Target, a peptidylprolyl isomerase from Aequorivita (possibly a single domain): MKKIASILILLLSISAFSQDPVFQKSNPKAEERAIEITNSYDLQLSLTEKQELLFQQKVAEFLIRRYKIESEFSGKEKLDLLYNLQREETAEMNDILTRPQMDVYKQVKPTIQPLETVEKE

Starting antibody Fv: VH: EVQLVESGGGLVQPGGSLRLSCAASGYTISNSIMNWVRQAPGKGLEWVGMINTFTGFTRYNQKFKDRFTISVDKSKNTLYLQMNSLRAEDTAVYYCARLGPGPITNYLAYWGQGTLVTVSS VL: DIQMTQSPSSLSASVGDRVTITCRASKTISYLLAWYQQKPGKAPKLLIYSASKLQSGVPSRFSGSGSGTDFTLTISSLQPEDFATYYCQQYLFGSLTFGQGTKVEIK

Backbone model:
């Protein structure tokens, strides 16, 4: 059993009890997407097992916040909030990644987590 | 058109060494995830390892970590697999493979034709 | 280390049949799974990635489904050129593991 799953379950349980149904419905989506995003970064950053867990949890947290912004705001206000959220996420990764990893993280982030998502076809 | 061409296979005695090459064309190898995969006669596919050509990061199937080394020569647009201390069970077709443009995830969209390594007395 | 188990190991079917191949992961891999087709003497060819997304140029009779630990490759109407061995592959975090393969023989 990976500690990532155990910790995420506990965090989601706390969130579900303290938050409205919209947050509860979006948590499984955020968890699956966070795994995919972390998997892409691992190919670039060579995350340790501990970093992998912490990174994935942080990505899931910020995805939940992103989804809330996207559901509640539009236009310029939405973009400003998403931009600030992205900057906050980047700053919080300093506590998880080494300096060389942070340099690569910032470099690849526009490709892996673009501010606006374009549908693949 | 992306093409991958392996070479350097042949007959080698147990305990010997061999270096395989994978020449890439139709793209520049300098920013990609490159993999080696092998297949023993009549058997399934087995991942050997990968290199991120942008960061230099390598990762190996633990089975091979001490004997096999993956490297790249960006000026020749060529991936290498150095195999040392070869054993009969290393007899296989060796493929190089990569995902499509850009390092997103590690599913293998492009494959070479393979090169046969035979380890026998 | 994540083990991938395919079922069945081989099957025989007629042209036009619906063929289903399953793949089970030893622990959750979300949807980070690919399917490959390999014909004798040839390199594998990517069919499906992310469990269900069809690679460009692959016929629409191929489809994939599943998430977590259980995955399925389906060929809706088997054609003579689909005689091959099929492999699943997980790509969760840093290592790749293939299933043992499923050989599809056309009657």
């Amino acid at each position: 059993m990976k500690k990532i799953a155990s910790i995420l379950i506990l965090l989601l349980s706390i969130s579900a009890f303290s938050q409205d149904p919209v947050f509860q419905k979006s948590n499984p989506k955020a968890e699956e997407r966070a795994i995919e995003i972390t998997n892409s970064y691992d190919l670039q950053l060579s995350l340790t097992e501990k970093q992998e867990l912490l990174f994935q949890q942080k990505v899931a947290e910020f995805l939940i916040r992103r989804y809330k912004i996207e559901s509640e705001f539009s236009g310029k206000e939405k973009l400003d909030l998403l931009y600030n959220l992205q900057r906050e996420e980047t700053a919080e990764m300093n506590d998880i990644l080494t300096r060389p990893q942070m340099d690569v993280y910032k470099q690849v982030k526009p490709t892996i987590q673009p501010l606006e998502t374009v549908e693949k076809e | 058109e992306v093409q991958l061409v392996e070479s350097g296979g042949g007959l080698v005695q147990p305990g010997g060494s061999l270096r395989l090459s994978c020449a890439a064309s139709g793209y520049t190898i300098s920013n990609s995830i490159m993999n080696w995969v092998r297949q023993a006669p009549g058997k399934g596919l087995e991942w050997v390892g990968m290199i991120n050509t942008f960061t230099g990061f390598t990762r190996y199937n633990q089975k091979f970590k001490d004997r096999f080394t993956i490297s790249v020569d960006k000026s020749k647009n060529t991936l290498y697999l150095q195999m040392n201390s070869l054993r009969a069970e290393d007899t296989a077709v060796y493929y190089c493979a990569r995902l499509g443009p850009g390092p997103i995830t590690n599913y293998l969209a492009y494959w070479g034709q393979g090169t046969l390594v035979t380890v026998s007395s | 280390d994540i083990q991938m188990t395919q079922s069945p190991s081989s099957l025989s079917a007629s042209v036009g049949d619906r063929v289903t191949i399953t793949c089970r992961a030893s622990k959750t891999i979300s949807y980070l799974l690919a399917w490959y087709q390999q014909k004798p003497g040839k390199a594998p060819k990517l069919l499906i990635y992310s469990a269900s997304k069809l690679q460009s140029g692959v016929p629409s009779r191929f489809s994939g489904s599943g998430s977590g630990t259980d995955f399925t490759l389906t060929i809706s109407s088997l054609q003579p050129e689909d005689f091959a061995t099929y492999y699943c592959q997980q790509y969760l975090f840093g290592s790749l593991t293939f299933g043992q393969g499923t050989k599809v023989e056309i009657k």

The site is a largely helical surface spanning target E32 to L45, with loop residues S46 and L47 and, further along, E52, V104, Q107, T111 and I112. Binder residues are marked HC (heavy chain) or LC (light chain) and numbered sequentially along each chain; unmarked residues belong to the target. All structures and binding effects here are computed, not measured. Each mutant is made from, and compared with, the parent sequence, the best design so far.

## Mutant 1

LC Y31->R replaces a CDR-L1 tyrosine that packs against E32 and E36 and hydrogen-bonds to E36. LC Y91->L changes a CDR-L3 residue whose backbone bonds to N39. The pair is predicted to be advantageous and becomes the parent sequence. LC L91 keeps that bond and adds hydrophobic contact with L43. LC R31 only grazes the glutamates, though its charge suits them. Either mutation may contribute.

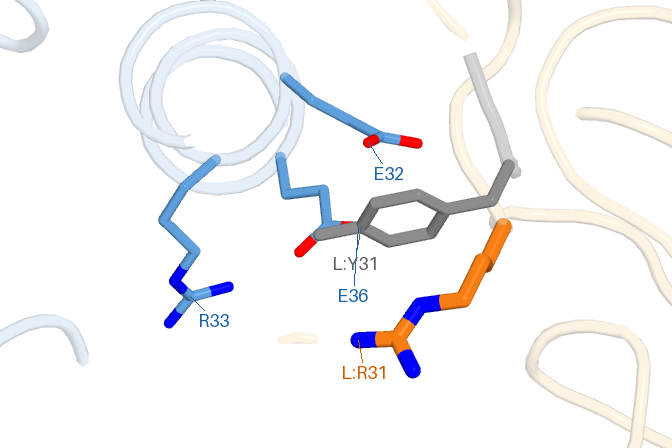
LC Y31->R near target E32, R33 and E36, with the old side chain gray, the new one orange and target residues blue. Each close-up shows one of several predicted models, with close polar atoms joined by dashes; the discussion ignores those that don't recur across predictions.

## Mutant 2

LC L91->N removes the leucine lying against L43. This is predicted to be damaging. Asparagine retains the backbone bond to N39 but loses L43, as does HC L99, suggesting that a polar amide fits this hydrophobic patch poorly.

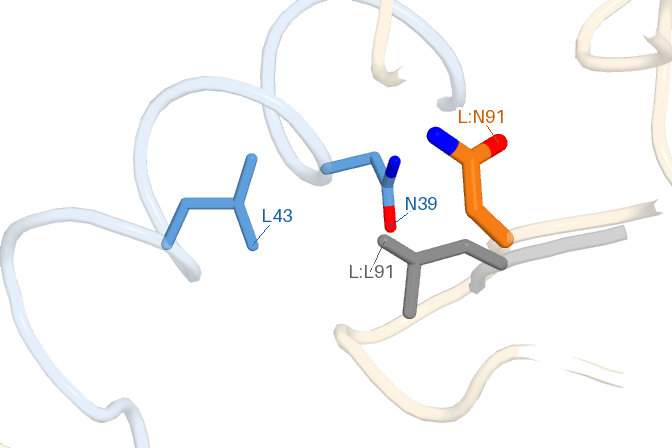
LC L91->N with target N39 and L43.

## Mutant 3

LC S30->Q lengthens a CDR-L1 serine that touches and hydrogen-bonds to E32 and E36. The predicted effect is severely damaging, and no reliable pose emerges. Glutamine may be too long to sit so near the helix.

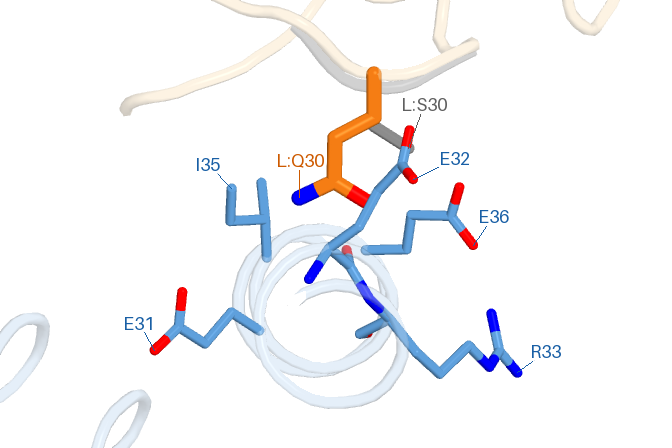
LC S30->Q overlaid on the parent pose, with target E31, E32, R33, I35 and E36.

## Mutant 4

HC F54->K replaces a CDR-H2 ring resting on Q107, while LC L91->V shortens the leucine contacting N39 and L43. Together they are predicted to be damaging. The lysine hardly reaches Q107, and the valine only brushes N39 and misses L43. Lost packing at either position could be responsible.

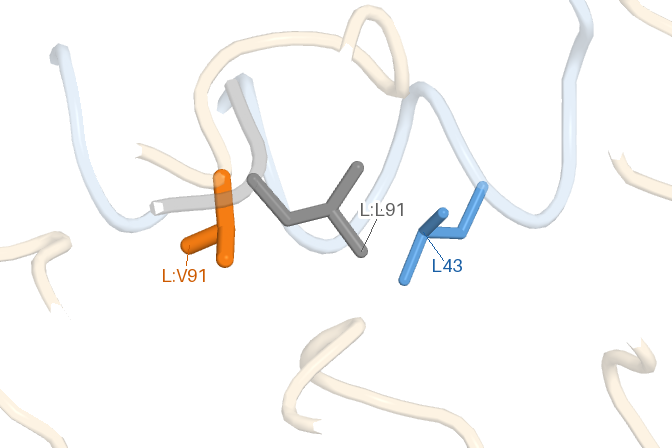
LC L91->V with target L43.

## Mutant 5

HC N52->M replaces a CDR-H2 asparagine bonded to Q44 and the L43 backbone; LC R31->F replaces the arginine grazing E32 and E36. This mutant is predicted to be highly damaging and cannot be placed with confidence. Methionine cannot reproduce the amide's hydrogen bonds, and phenylalanine offers the glutamates no charge, so both are plausible causes.

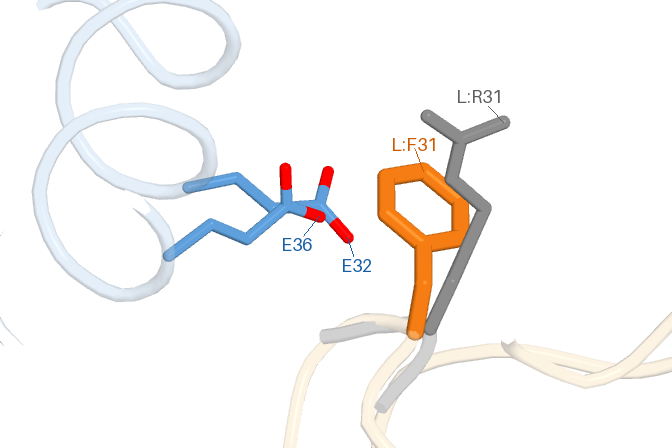
LC R31->F overlaid on the parent pose, with target E32 and E36.

## Mutant 6

HC L99->I and HC I104->K alter CDR-H3, where the former residue packs against L43 and the latter skims R33 and S40. The prediction is strongly damaging. The binder shifts, and neither new residue holds a stable contact. Lysine may be repelled by R33, or isoleucine's branching may fit badly.

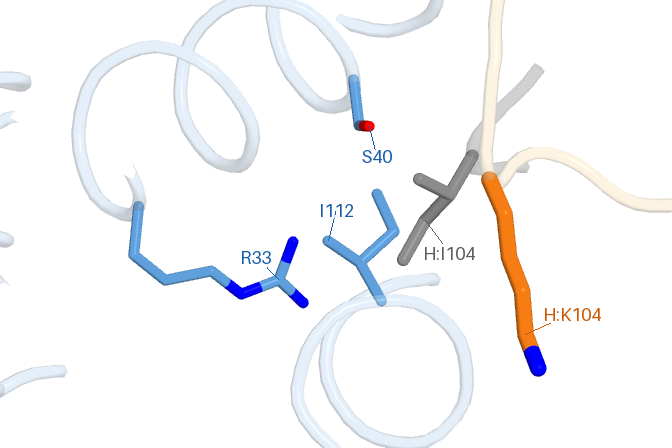
HC I104->K with target R33, S40 and I112.

## Mutant 7

HC R59->Y removes a CDR-H2 arginine that forms a salt bridge with D42 and a hydrogen bond with S46. It is predicted to be damaging. Tyrosine still touches S46 and bonds to the backbone of D42 and L43, but these neutral contacts apparently cannot replace the charge pair.

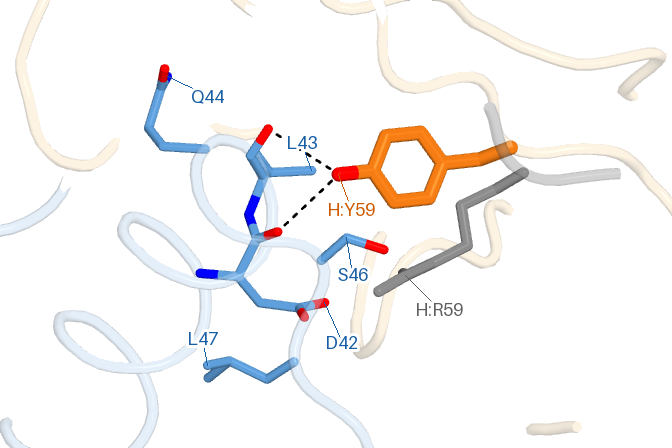
HC R59->Y with target D42, L43, Q44, S46 and L47.

## Mutant 8

HC F57->I replaces a CDR-H2 ring covering Q44, L45 and S46, and LC L91->V again shortens the leucine against L43. A damaging effect is predicted. Isoleucine reaches only S46, and valine keeps just the backbone bond to N39. Both smaller side chains cover less surface, which probably explains the decline.

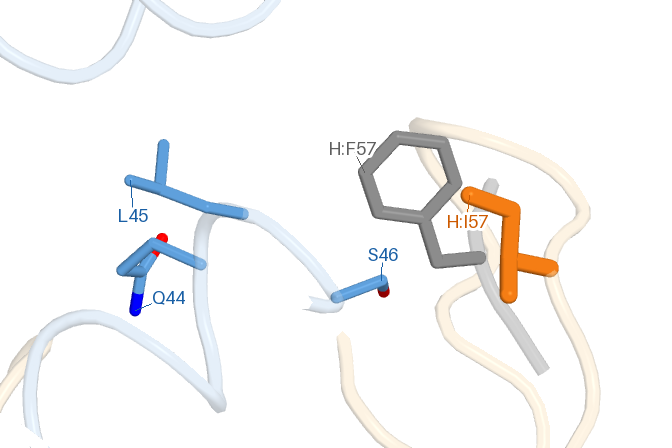
HC F57->I with target Q44, L45 and S46.

## Mutant 9

HC I104->L changes the residue skimming R33 and S40, and LC F93->S removes a CDR-L3 ring lying against E52. The combination is predicted to be advantageous and is the new parent sequence. Serine hydrogen-bonds to E52, plausibly suiting a carboxylate better than a ring does, while leucine extends light contact to E36, I37 and I112. Their shares cannot be separated. HC F54 loses Q107, so that contact seems dispensable.

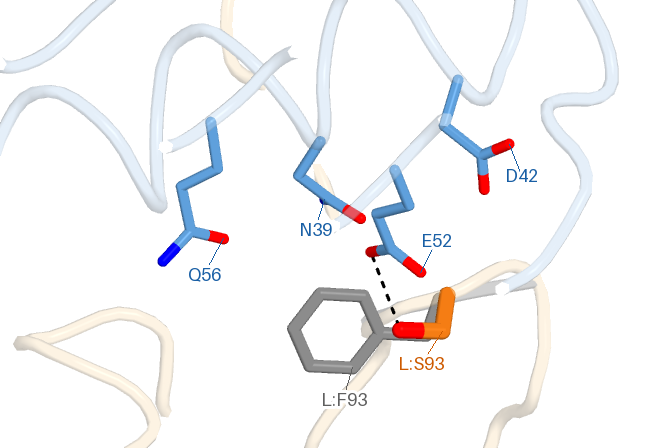
LC F93->S with target N39, D42, E52 and Q56.

## Mutant 10

LC S30->D changes a serine now touching I35 and bonded to E36; LC S93->R changes the serine bonded to E52. These mutations are predicted to be severely damaging. Arginine forms a salt bridge with E52, but the pose moves, HC R59 loses D42, and HC F57 leaves the loop. Aspartate, scarcely touching I35, may be repelled by the nearby glutamates, and arginine's bulk may displace the binder.

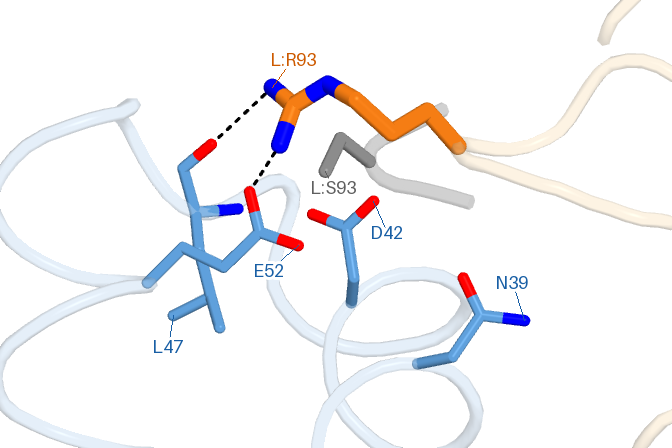
LC S93->R with target N39, D42, L47 and E52.

## Mutant 11

HC L104->V shortens the leucine in light contact with R33, E36, I37, S40 and I112, and LC L91->M replaces the one against L43. The result is predicted to be damaging. Valine skims only R33 and S40, whereas methionine preserves the N39 and L43 contacts. Reduced reach at HC 104 is a possible cause, though methionine's flexibility may also cost something.

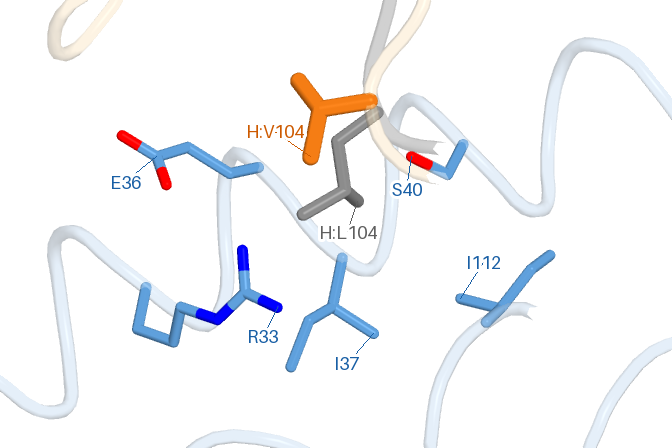
HC L104->V with target R33, E36, I37, S40 and I112.

## Mutant 12

HC F57->E replaces the ring against L45 and S46, and LC S93->A removes the hydroxyl bonded to E52. The pair is predicted to be very damaging. In a shifted pose, glutamate bonds to S46 and the alanine backbone to N39. These apparently fail to make up for the lost ring packing and E52 bond.

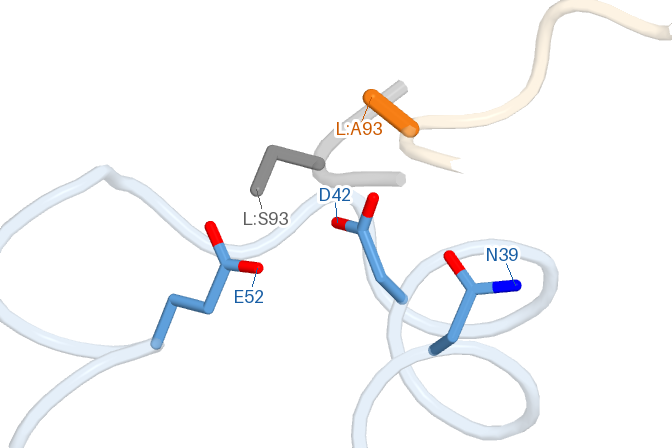
LC S93->A with target N39, D42 and E52.

## Mutant 13

LC L32->F enlarges a CDR-L1 leucine packed against E36 and N39, and LC S93->Y enlarges the serine bonded to E52. Here the prediction is severely damaging, with no dependable pose. Crowding is possible, but earlier designs accommodate phenylalanine at LC 93, so size there is an incomplete explanation.

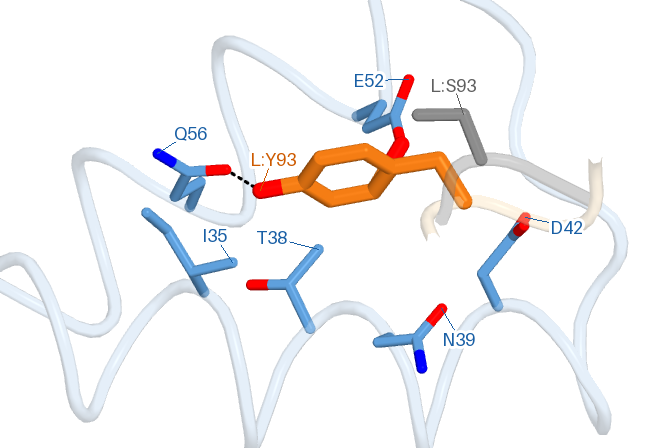
LC S93->Y with target I35, T38, N39, D42, E52 and Q56.

## Mutant 14

HC P103->F and HC T105->S alter CDR-H3 residues that respectively rest on T111 and graze L43. They are predicted to be tolerated, with essentially no change, and the parent sequence stays. Phenylalanine only brushes Q44 and T111, and serine still grazes L43, suggesting some latitude at these positions.

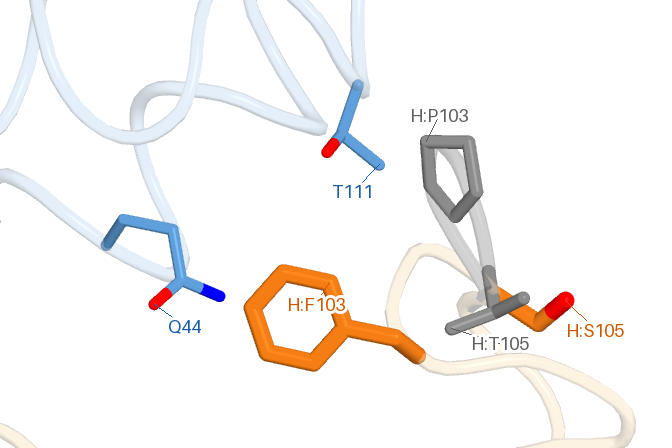
HC P103->F and HC T105->S with target Q44 and T111, the parent binder overlaid on the mutant's pose.

## Mutant 15

LC S30->A removes the hydroxyl from the serine touching I35 and bonded to E36. This mutation is predicted to be advantageous and enters the parent sequence. Alanine nestles against E32, I35 and E36, and the LC R31 backbone gains a bond to E36. A snug methyl group seems worth more here than the serine's hydrogen bond.

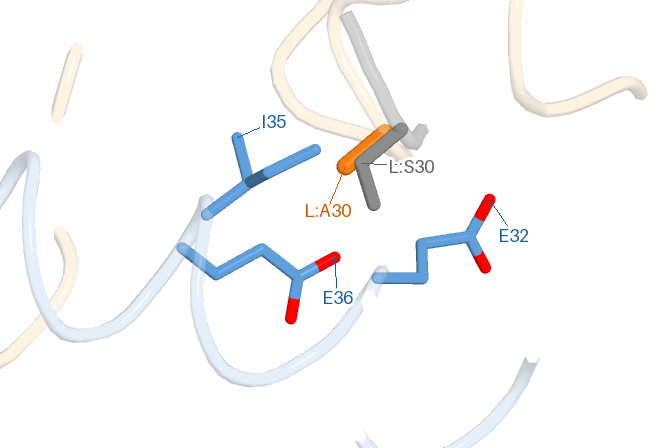
LC S30->A with target E32, I35 and E36.

## Mutant 16

LC A30->G deletes the methyl group lying against E32, I35 and E36. The deletion is predicted to be damaging. Glycine makes only faint contact with them, and a new bond from framework LC S67 to E32 does not compensate. The position appears to need a small side chain.

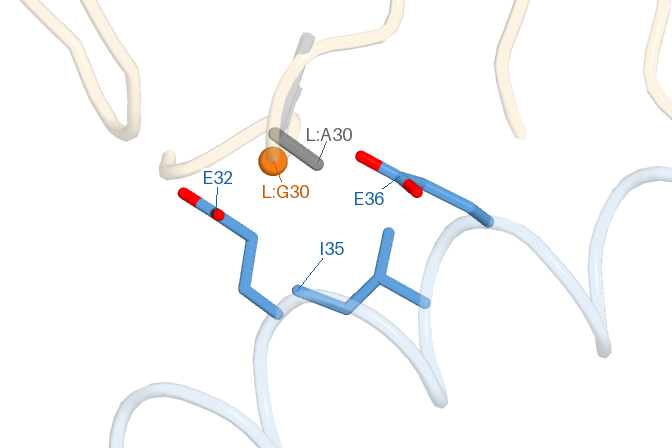
LC A30->G with target E32, I35 and E36.

## Mutant 17

LC L32->M replaces the leucine against E36 and N39, and LC L92->K replaces a CDR-L3 leucine against I35 and N39. An advantageous effect is predicted, and both are kept. Methionine preserves its predecessor's contacts, lysine retains I35, and LC R31 now packs against E32. Extra positive charge may suit this acidic surface, but the contacts do not clearly explain the gain.

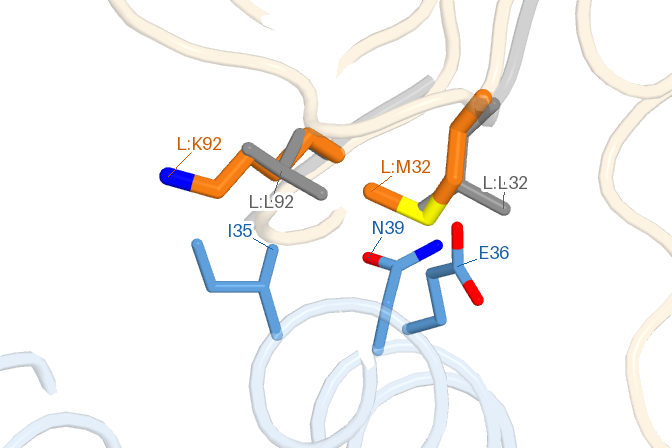
LC L32->M and LC L92->K with target I35, E36 and N39.

## Final design and target preferences

Mutant 17 is the best design overall: VH: EVQLVESGGGLVQPGGSLRLSCAASGYTISNSIMNWVRQAPGKGLEWVGMINTFTGFTRYNQKFKDRFTISVDKSKNTLYLQMNSLRAEDTAVYYCARLGPGPLTNYLAYWGQGTLVTVSS VL: DIQMTQSPSSLSASVGDRVTITCRASKTIARMLAWYQQKPGKAPKLLIYSASKLQSGVPSRFSGSGSGTDFTLTISSLQPEDFATYYCQQLKSGSLTFGQGTKVEIK

It carries HC I104->L and LC S30->A, Y31->R, L32->M, Y91->L, L92->K and F93->S. Its predicted binding is far better than that of the starting Fv, and its modelled interface is confident.

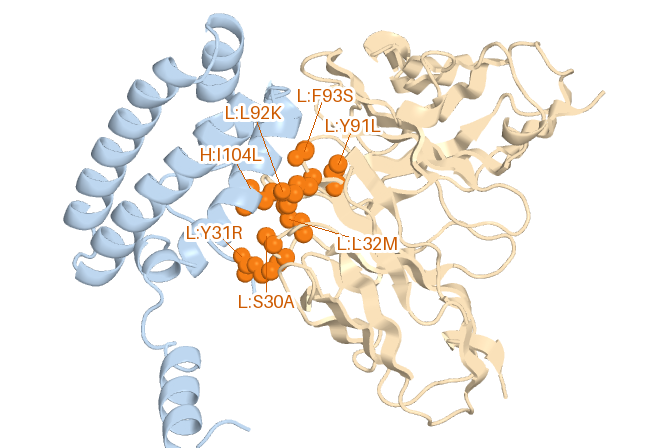
The final complex, with the target pale blue, the binder pale orange and side chains that differ from the start as orange spheres.

Along the acidic helix face, the predictions favor alanine at LC 30 against E32, I35 and E36, and arginine at LC 31, which ends up salt-bridged to both glutamates. Methionine at LC 32 and lysine at LC 92 are favored as a pair. CDR-L3 holds N39 and D42 through backbone bonds, with leucine preferred at LC 91 against L43 and serine at LC 93 bonded to E52.

On the heavy chain, the predictions favor keeping the positive charge of HC R59 for D42, the amide of HC N52 for L43 and Q44, and the ring of HC F57 over L45 and S46. Leucine suits HC 104 beside I37. The evidence for HC 52, 57 and 104 and LC 31, 32, 92 and 93 comes only from paired mutations.

The predictions disfavor glutamine or glycine at LC 30, asparagine at LC 91 and tyrosine at HC 59. Less certainly, they argue against acids at LC 30 or HC 57, valine at LC 91, lysine or valine at HC 104, and bulky side chains at LC 32 or 93.